Mutating a minibinder against a Micromonospora HIT family protein

Target, a histidine triad (HIT) family protein from Micromonospora, or possibly one domain of it: MNLSCVFCSVTAGVTDPGVCLAVNNEFVVFPALHQRPNNRGHMLLVPAGHVGGIADVPPEKAGPMLAALQVTTQAVKAAFGASGTTVRLNLGPPAQDIFHLHWHIIPRYVGDDFNSAKSSEVPLNERLQLTAKLGQHLVRRASTRVRK

Starting binder, 94 residues: SHLEELKKYVREEFGKGKGLEKVPIVLNIVQSPEDTIELFRVIAEVFKKQKKNPEVREVTEVLILRLKGLIKIADPKAKKEYKKLKKEFKKILQ

The two are predicted to dock like this:
């Protein structure tokens, strides 16, 4: 567990406690620190274990990753009443600034000014509200055999 | 209903020292303070029996940090229980 990595720390509940939800045994979701004014509900989907980029994902996690993307895109759309989602992956500098794999999942609306609007930092209490809203729509089942 | 399945998982897997890297993930499955507190209690129960396991000790340190953060944002009722749990996990390291 690499607590010097901010996303490892978030996943462990050390940074921003309460903000993170498990999607499945391998992937977690939490709100991005910065949110666009018309696209609130911008989520980061990350592997619970530290993986720098998509090329480093072990083959056995590919299925759980696709399943997590499917569940999370549906939950974001439902929770935030979105018309669709933008799903984005930034890999390597200058695109990636935190070297723990994170998918951006962003609710979209007609006329939302996505390309021109600027994101701004959102406090923890508001991010906790975003997490709670997503959690109401996140379909997940805990199992006694988590490793499978 | 999910909570009882999670408690069983904690006892059967973490209670045998298996898959301890997944302890924070299991805690991320539940949302309410009440369910979180119940899971912490079962984790503390099984960790007390494994104090010498280096991985249990490492995860205990992480859970103490998590509890410190939860105390800062919790309502008064949950804060009281998180403080008790933090003390309990600190005893595991003594």
């Amino acid at each position: 567990m690499n607590l010097s990595c901010v996303f490892c720390s978030v996943t462990a509940g050390v940074t921003d406690p309460g903000v993170c939800l498990a999607v499945n045994n391998e992937f977690v979701v939490f709100p991005a620190l910065h949110q666009r004014p018309n696209n609130r509900g911008h989520m980061l989907l990350v592997p619970a274990g530290h993986v720098g980029g998509i090329a480093d994902v072990p083959p056995e996690k590919a299925g759980p990753m696709l399943a997590a993307l499917q569940v999370t895109t549906q939950a974001v759309k439902a929770a935030f009443g979105a018309s669709g989602t933008t799903v984005r992956l930034n890999l390597g500098p200058p695109a990636q600034d935190i070297f723990h794999l994170h998918w951006h999942i962003i609710p979209r609306y007609v006329g939302d000014d996505f390309n021109s609007a600027k994101s701004s930092e959102v406090p923890l209490n508001e991010r906790l509200q975003l997490t709670a809203k997503l959690g109401q729509h996140l379909v997940r089942r805990a199992s006694t055999r988590v490793r499978k | 209903s999910h909570l009882e399945e999670l408690k069983k998982y904690v006892r059967e897997e973490f209670g045998k020292g298996k898959g301890l890297e997944k302890v924070p993930i299991v805690l991320n499955i539940v949302q309410s303070p009440e369910d979180t507190i119940e899971l912490f209690r079962v984790i503390a129960e099984v960790f007390k029996k494994q104090k010498k396991n280096p991985e249990v000790r490492e995860v205990t340190e992480v859970l103490i940090l998590r509890l410190k953060g939860l105390i800062k944002i919790a309502d008064p009722k949950a804060k009281k229980e998180y403080k008790k749990l933090k003390k309990e996990f600190k005893k595991i390291l003594q």

The site centred on a target strand carrying L21 and A22. Around it lay the N-terminal region from M1 to P17, a loop holding N25 and E26, and a largely helical stretch from L124 onward. The starting binder met this surface mainly through helix 2 (P24, I25, N28, I29), the loop after it (Q31) and helix 4 (V62, L65, R66, L70). All structures and binding outcomes here were predicted by computation, and none was measured. Each design was made from, and compared with, the best one so far, called the parent sequence.

Design 1. When the binder took on Q31F, the predicted result was a loss of binding. Q31, in the loop after helix 2, had rested against target L21 and G135, and phenylalanine reached the same residues. The contacts therefore did not explain the loss. A rigid aromatic ring may have suited this spot less well than a flexible, polar amide. The mutation was dropped.

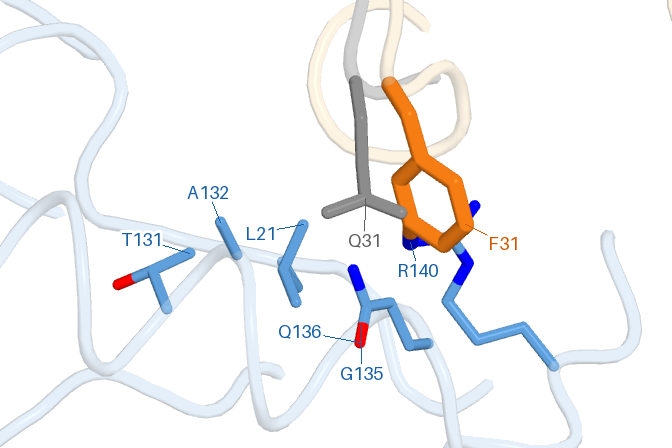
Binder Q31F near target L21 and G135, with the old side chain in gray, the new one in orange and target residues in blue. The close-ups each come from a single predicted structure, whose polar contacts are dashed; some don't hold up in repeat predictions, and the text doesn't count them.

Design 2. The binder bearing N28K was predicted to stick to the target far worse than the parent sequence. N28, in helix 2, had hydrogen-bonded to the backbone of target T11, nestled against target C20, L21 and A22, and shared a backbone-to-backbone hydrogen bond with that alanine. With lysine, the complex could not be modelled reliably. A long, charged side chain probably had no room so close to the target strand. N28 stayed.

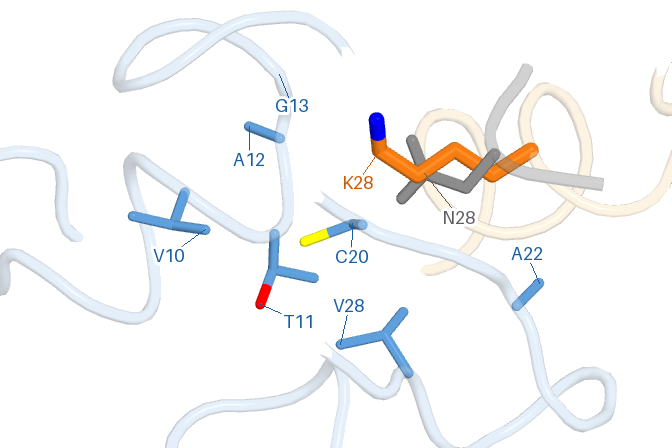
Binder N28K beside target T11, C20 and A22.

Design 3. The I29K variant was computed to bind the target better. In helix 2, I29 had offered a backbone hydrogen bond to target R140. K29 gave this up, but lay against target A22 and hydrogen-bonded to target N25. Binder K22 also gained a hydrogen bond to the backbone of target N25 and a salt bridge with target E26. The benefit plausibly came from engaging this polar loop, together with the contact that lysine's aliphatic stem could offer the alanine. I29K entered the parent sequence.

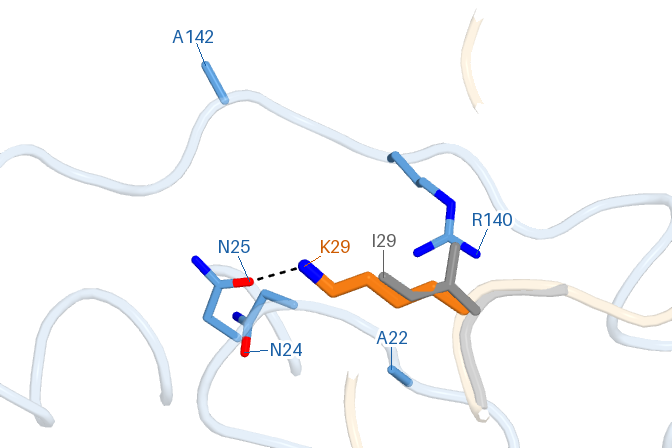
Binder I29K with target A22, N25 and R140.

Design 4. With N28A in the binder, the prediction was essentially no change in binding. Alanine lost the hydrogen bond to target T11 but kept the contacts with target C20, L21 and A22, including the backbone pairing. Binder I25 meanwhile traded target A48 for A22, E26 and V28. The side-chain hydrogen bond thus seemed dispensable, and a compact fit against the strand seemed to matter more. The parent sequence kept asparagine.

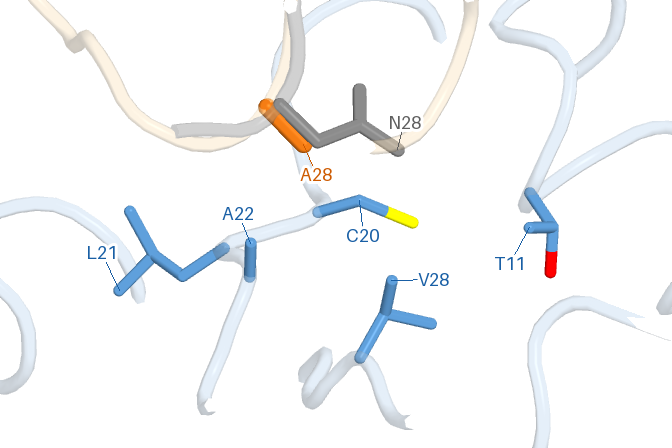
Binder N28A facing target T11, C20, L21 and A22.

Design 5. The binder carrying P24L was expected to hold the target far more weakly than the parent sequence. P24, in helix 2, had sat against target M1 and A12. The leucine variant yielded no trustworthy arrangement of the two chains, so there were no new contacts to compare. Proline is compact and restricts the backbone, and leucine may have crowded the target, altered the local shape of the helix, or both. P24 was retained.

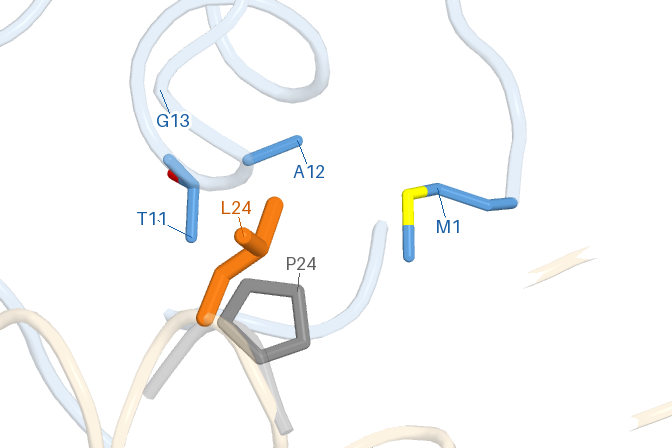
Binder P24L near target M1 and A12, with the variant laid onto the parent sequence's pose.

Design 6. The N28M variant bound the target far worse in the prediction. Methionine touched target T11, C20 and A22 and kept the backbone pairing, but lost the hydrogen bond to T11 and the contact with L21. Binder R66 also let go of target A12. Binder I25 changed partners just as it had with N28A, so that shift was an unlikely cause. Since alanine was tolerated while lysine and methionine were not, side-chain size looked like the constraint at position 28. The mutation was discarded.

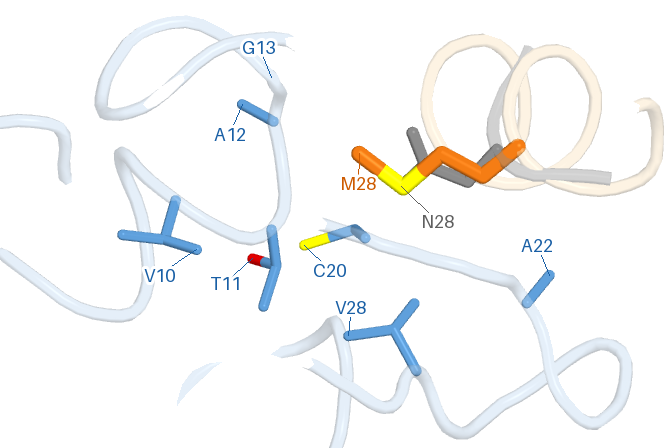
Binder N28M among target T11, A12, C20 and A22.

Design 7. When I25L was introduced, the computed result was an improvement in binding. In helix 2, isoleucine had touched target A48, whereas leucine lay against target A22 and N25, the same patch that binder K29 used. The two side chains are equal in size and similarly hydrophobic, so shape was the likely difference. Leucine branches farther from the backbone, which generally suits a helix and may have fitted this patch more closely. The parent sequence now carried I25L and I29K.

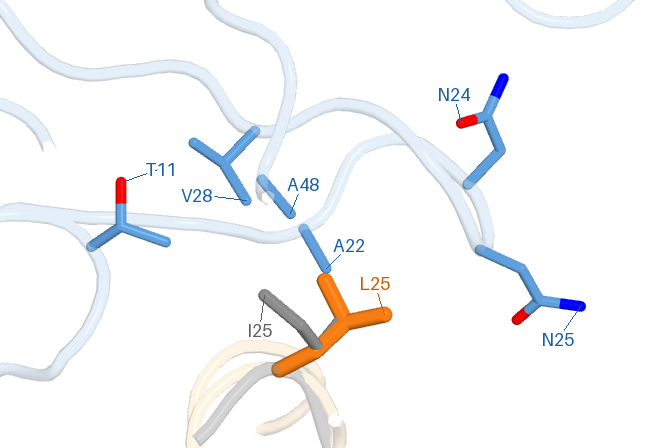
Binder I25L with target A22, N25 and A48.

Design 8. The binder bearing R66K was modelled as sticking to the target less well than the parent sequence. R66, in helix 4, had hydrogen-bonded to the backbone of target A12 and leaned on A12 and G13. Lysine kept only the G13 contact, and a new contact between binder I73 and target L128 did not make up the difference. Positive charge alone was apparently insufficient, and arginine's longer reach and guanidinium group probably served the backbone bond better. R66 stayed.

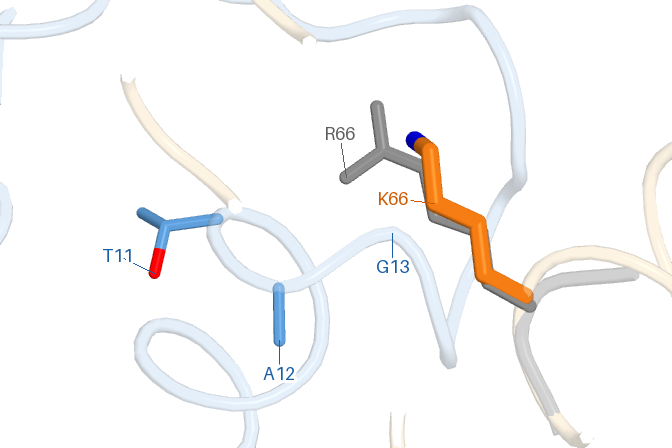
Binder R66K beside target T11, A12 and G13.

Design 9. The I73S variant was predicted to bind the target about equally well. I73, farther along helix 4, had only grazed target P17, L124 and L128, and serine made no lasting contact. Losing a hydrophobic side chain at so little cost suggested that this position lay at the margin of the interface. The parent sequence was unchanged.

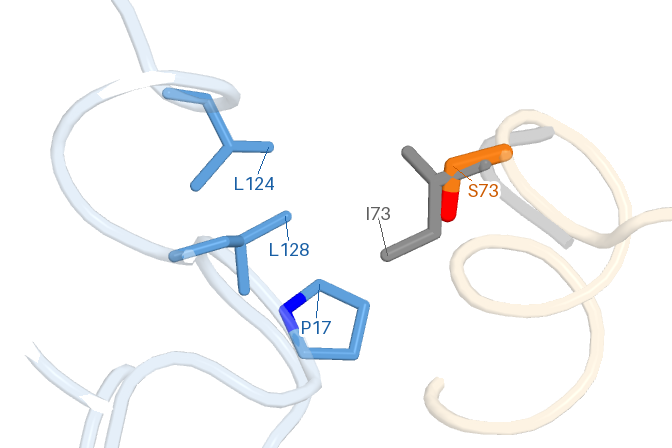
Binder I73S near target P17, L124 and L128.

Design 10. When the binder took on K22N, Q31N, V62I and R66E together, the predicted result was a large loss of binding. In the parent sequence, K22 had bonded to target N25 and E26, Q31 had touched target L21, V62 had touched target M1, and R66 had bonded to the backbone of target A12. The variant could not be placed on the target with any certainty. Asparagine could not form K22's salt bridge, and glutamate could not donate R66's hydrogen bond. Either may have mattered, but no mutation was isolated, and none was kept.

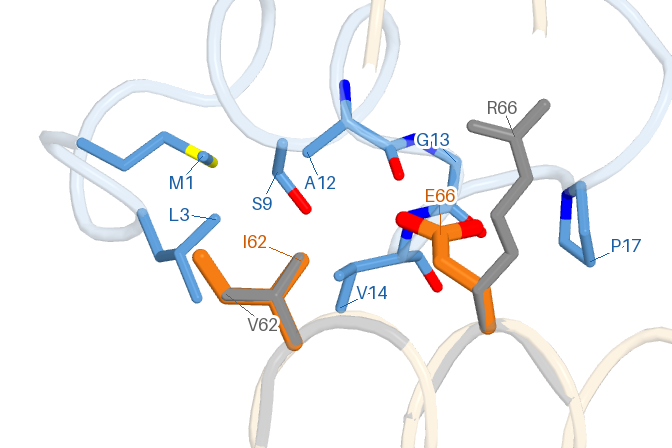
Binder R66E and V62I near target M1, A12 and G13, with the variant laid onto the parent sequence's pose.

Design 11. The binder with L70Y was expected to stick to the target about as well as the parent sequence. Leucine, in helix 4, had rested on target P17, and tyrosine did likewise. Either an aliphatic chain or an aromatic face can cover a proline ring, and the extra bulk found no new partner. L70 was retained.

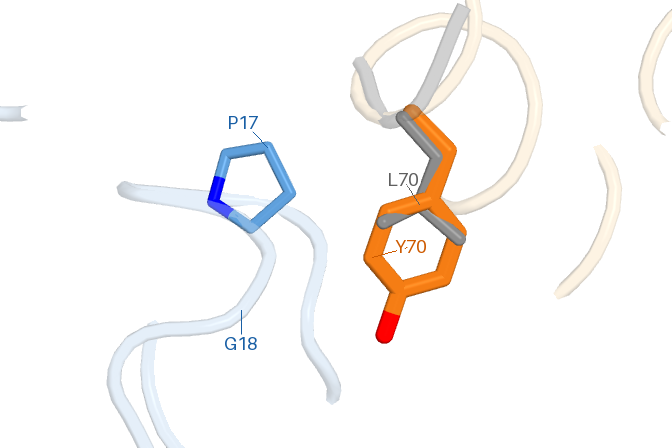
Binder L70Y beside target P17 and G18.

Design 12. The variant combining N28H, L65F, L70V and I73L was computed to bind the target far worse. N28 had fitted against the target strand, while in helix 4 L65 had covered target V14, L70 had covered target P17, and I73 had skimmed the edge of the site. No dependable model of the complex emerged. A bulky histidine at position 28 would fit the pattern seen with lysine and methionine, but the helix 4 mutations could also have contributed. All were dropped.

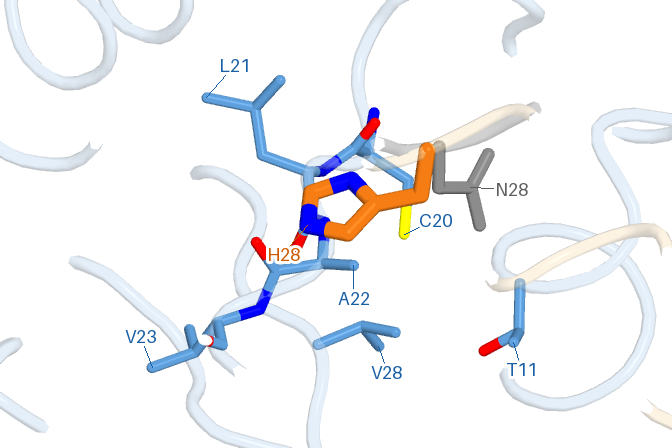
Binder N28H near target T11, C20, L21 and A22, with the variant laid onto the parent sequence's pose.

Design 13. With K29F, T36E, T60S and E88Q made together, the prediction was an improvement in binding. F29 lost lysine's hydrogen bond to target N25, but spread across target A22, N24, R140 and S143 and restored the backbone hydrogen bond to R140. Binder N28 also gained a backbone hydrogen bond to target R140, and binder E58 bonded to the backbone of target M1. Binder R66 lay less closely against target A12 but kept its hydrogen bond. Positions 36, 60 and 88, in helices 3, 4 and 5, had no persistent target contact before or after. A broad ring bridging the target's strand and its R140 region was a plausible explanation, although K29F was not tested alone. All four mutations entered the parent sequence.

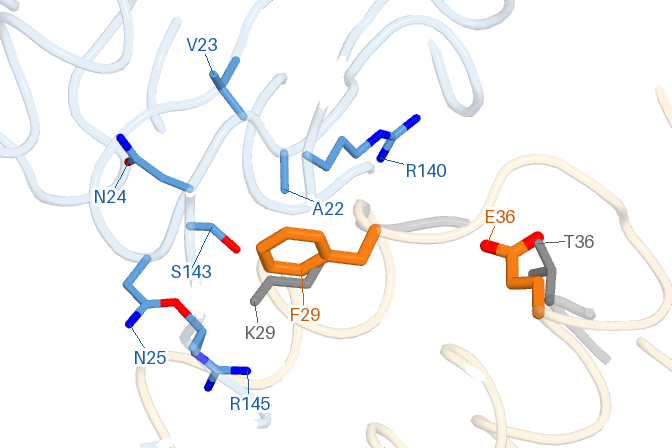
Binder K29F and T36E, shown with target A22, N24, R140 and S143.

Design 14. The binder bearing R66W was predicted to stick to the target far worse than the parent sequence. Tryptophan lay against target A12 and G13 but made no hydrogen bond to the A12 backbone, and binder I73 lost touch with target P17. As with lysine, the loss coincided with the missing bond, and the bulky ring may also have disturbed the seating of helix 4. R66 stayed.

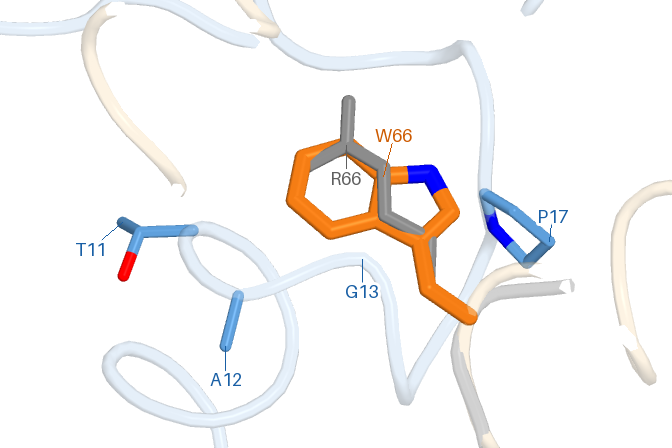
Binder R66W with target A12, G13 and P17.

Design 15. The variant carrying E5R, V26I, F29L and R66M bound the target far worse in the prediction, and settled in a different position. L29 met target N38 instead of the patch around A22 and R140, and M66 met target F80 and G81 instead of A12 and G13. Positions 5 and 26, in helices 1 and 2, made no sustained target contact in either design. Removing both the ring and the arginine may have unseated the binder, but the individual effects could not be separated. None was carried forward.

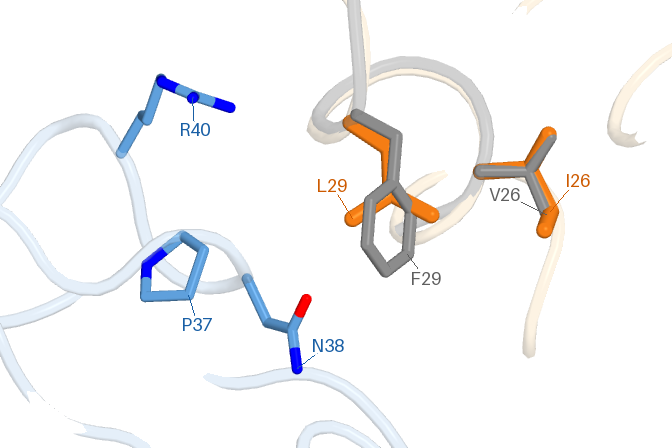
Binder F29L and V26I with target P37, N38 and R40, the parent binder being laid onto the new pose.

The best design overall was design 13, which differed from the start by I25L, I29F, T36E, T60S and E88Q. It was predicted to bind far better than the starting binder, with a confidently modelled interface.

Final binder: SHLEELKKYVREEFGKGKGLEKVPLVLNFVQSPEDEIELFRVIAEVFKKQKKNPEVREVSEVLILRLKGLIKIADPKAKKEYKKLKKQFKKILQ

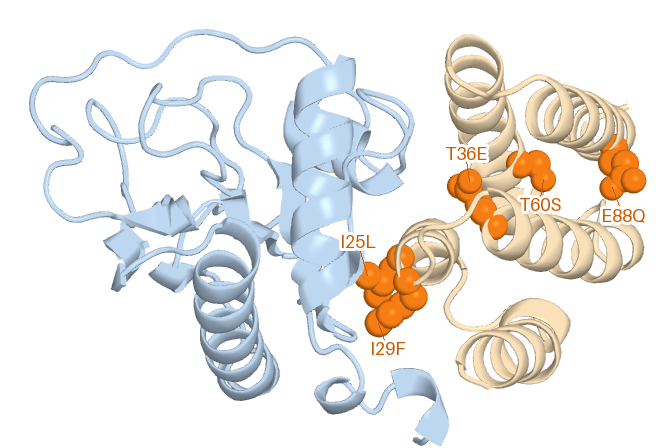
The whole final complex, with the target in pale blue, the binder in pale orange and the side chains that differ from the start as orange spheres.

For this target, the predictions favored a binder whose helix 2 sat tightly against the strand around target A22. That meant proline at binder position 24, leucine at 25, and a small residue at 28, either asparagine or alanine. At 29, lysine improved on isoleucine, and the best design had a phenylalanine reaching toward target R140. Lysine at binder position 22 supplied a salt bridge to target E26, though it was never changed alone, and glutamine was preferred to phenylalanine at 31.

On helix 4, the predictions favored arginine at 66, hydrogen-bonded to the backbone of target A12. Hydrophobic side chains at binder positions 62, 65 and 70 covered target M1, V14 and P17, with some freedom at 70 and at the peripheral position 73. The changes to avoid were bulk at 28, leucine in place of P24, and any replacement of R66 that gave up its hydrogen bond, even one that kept the charge.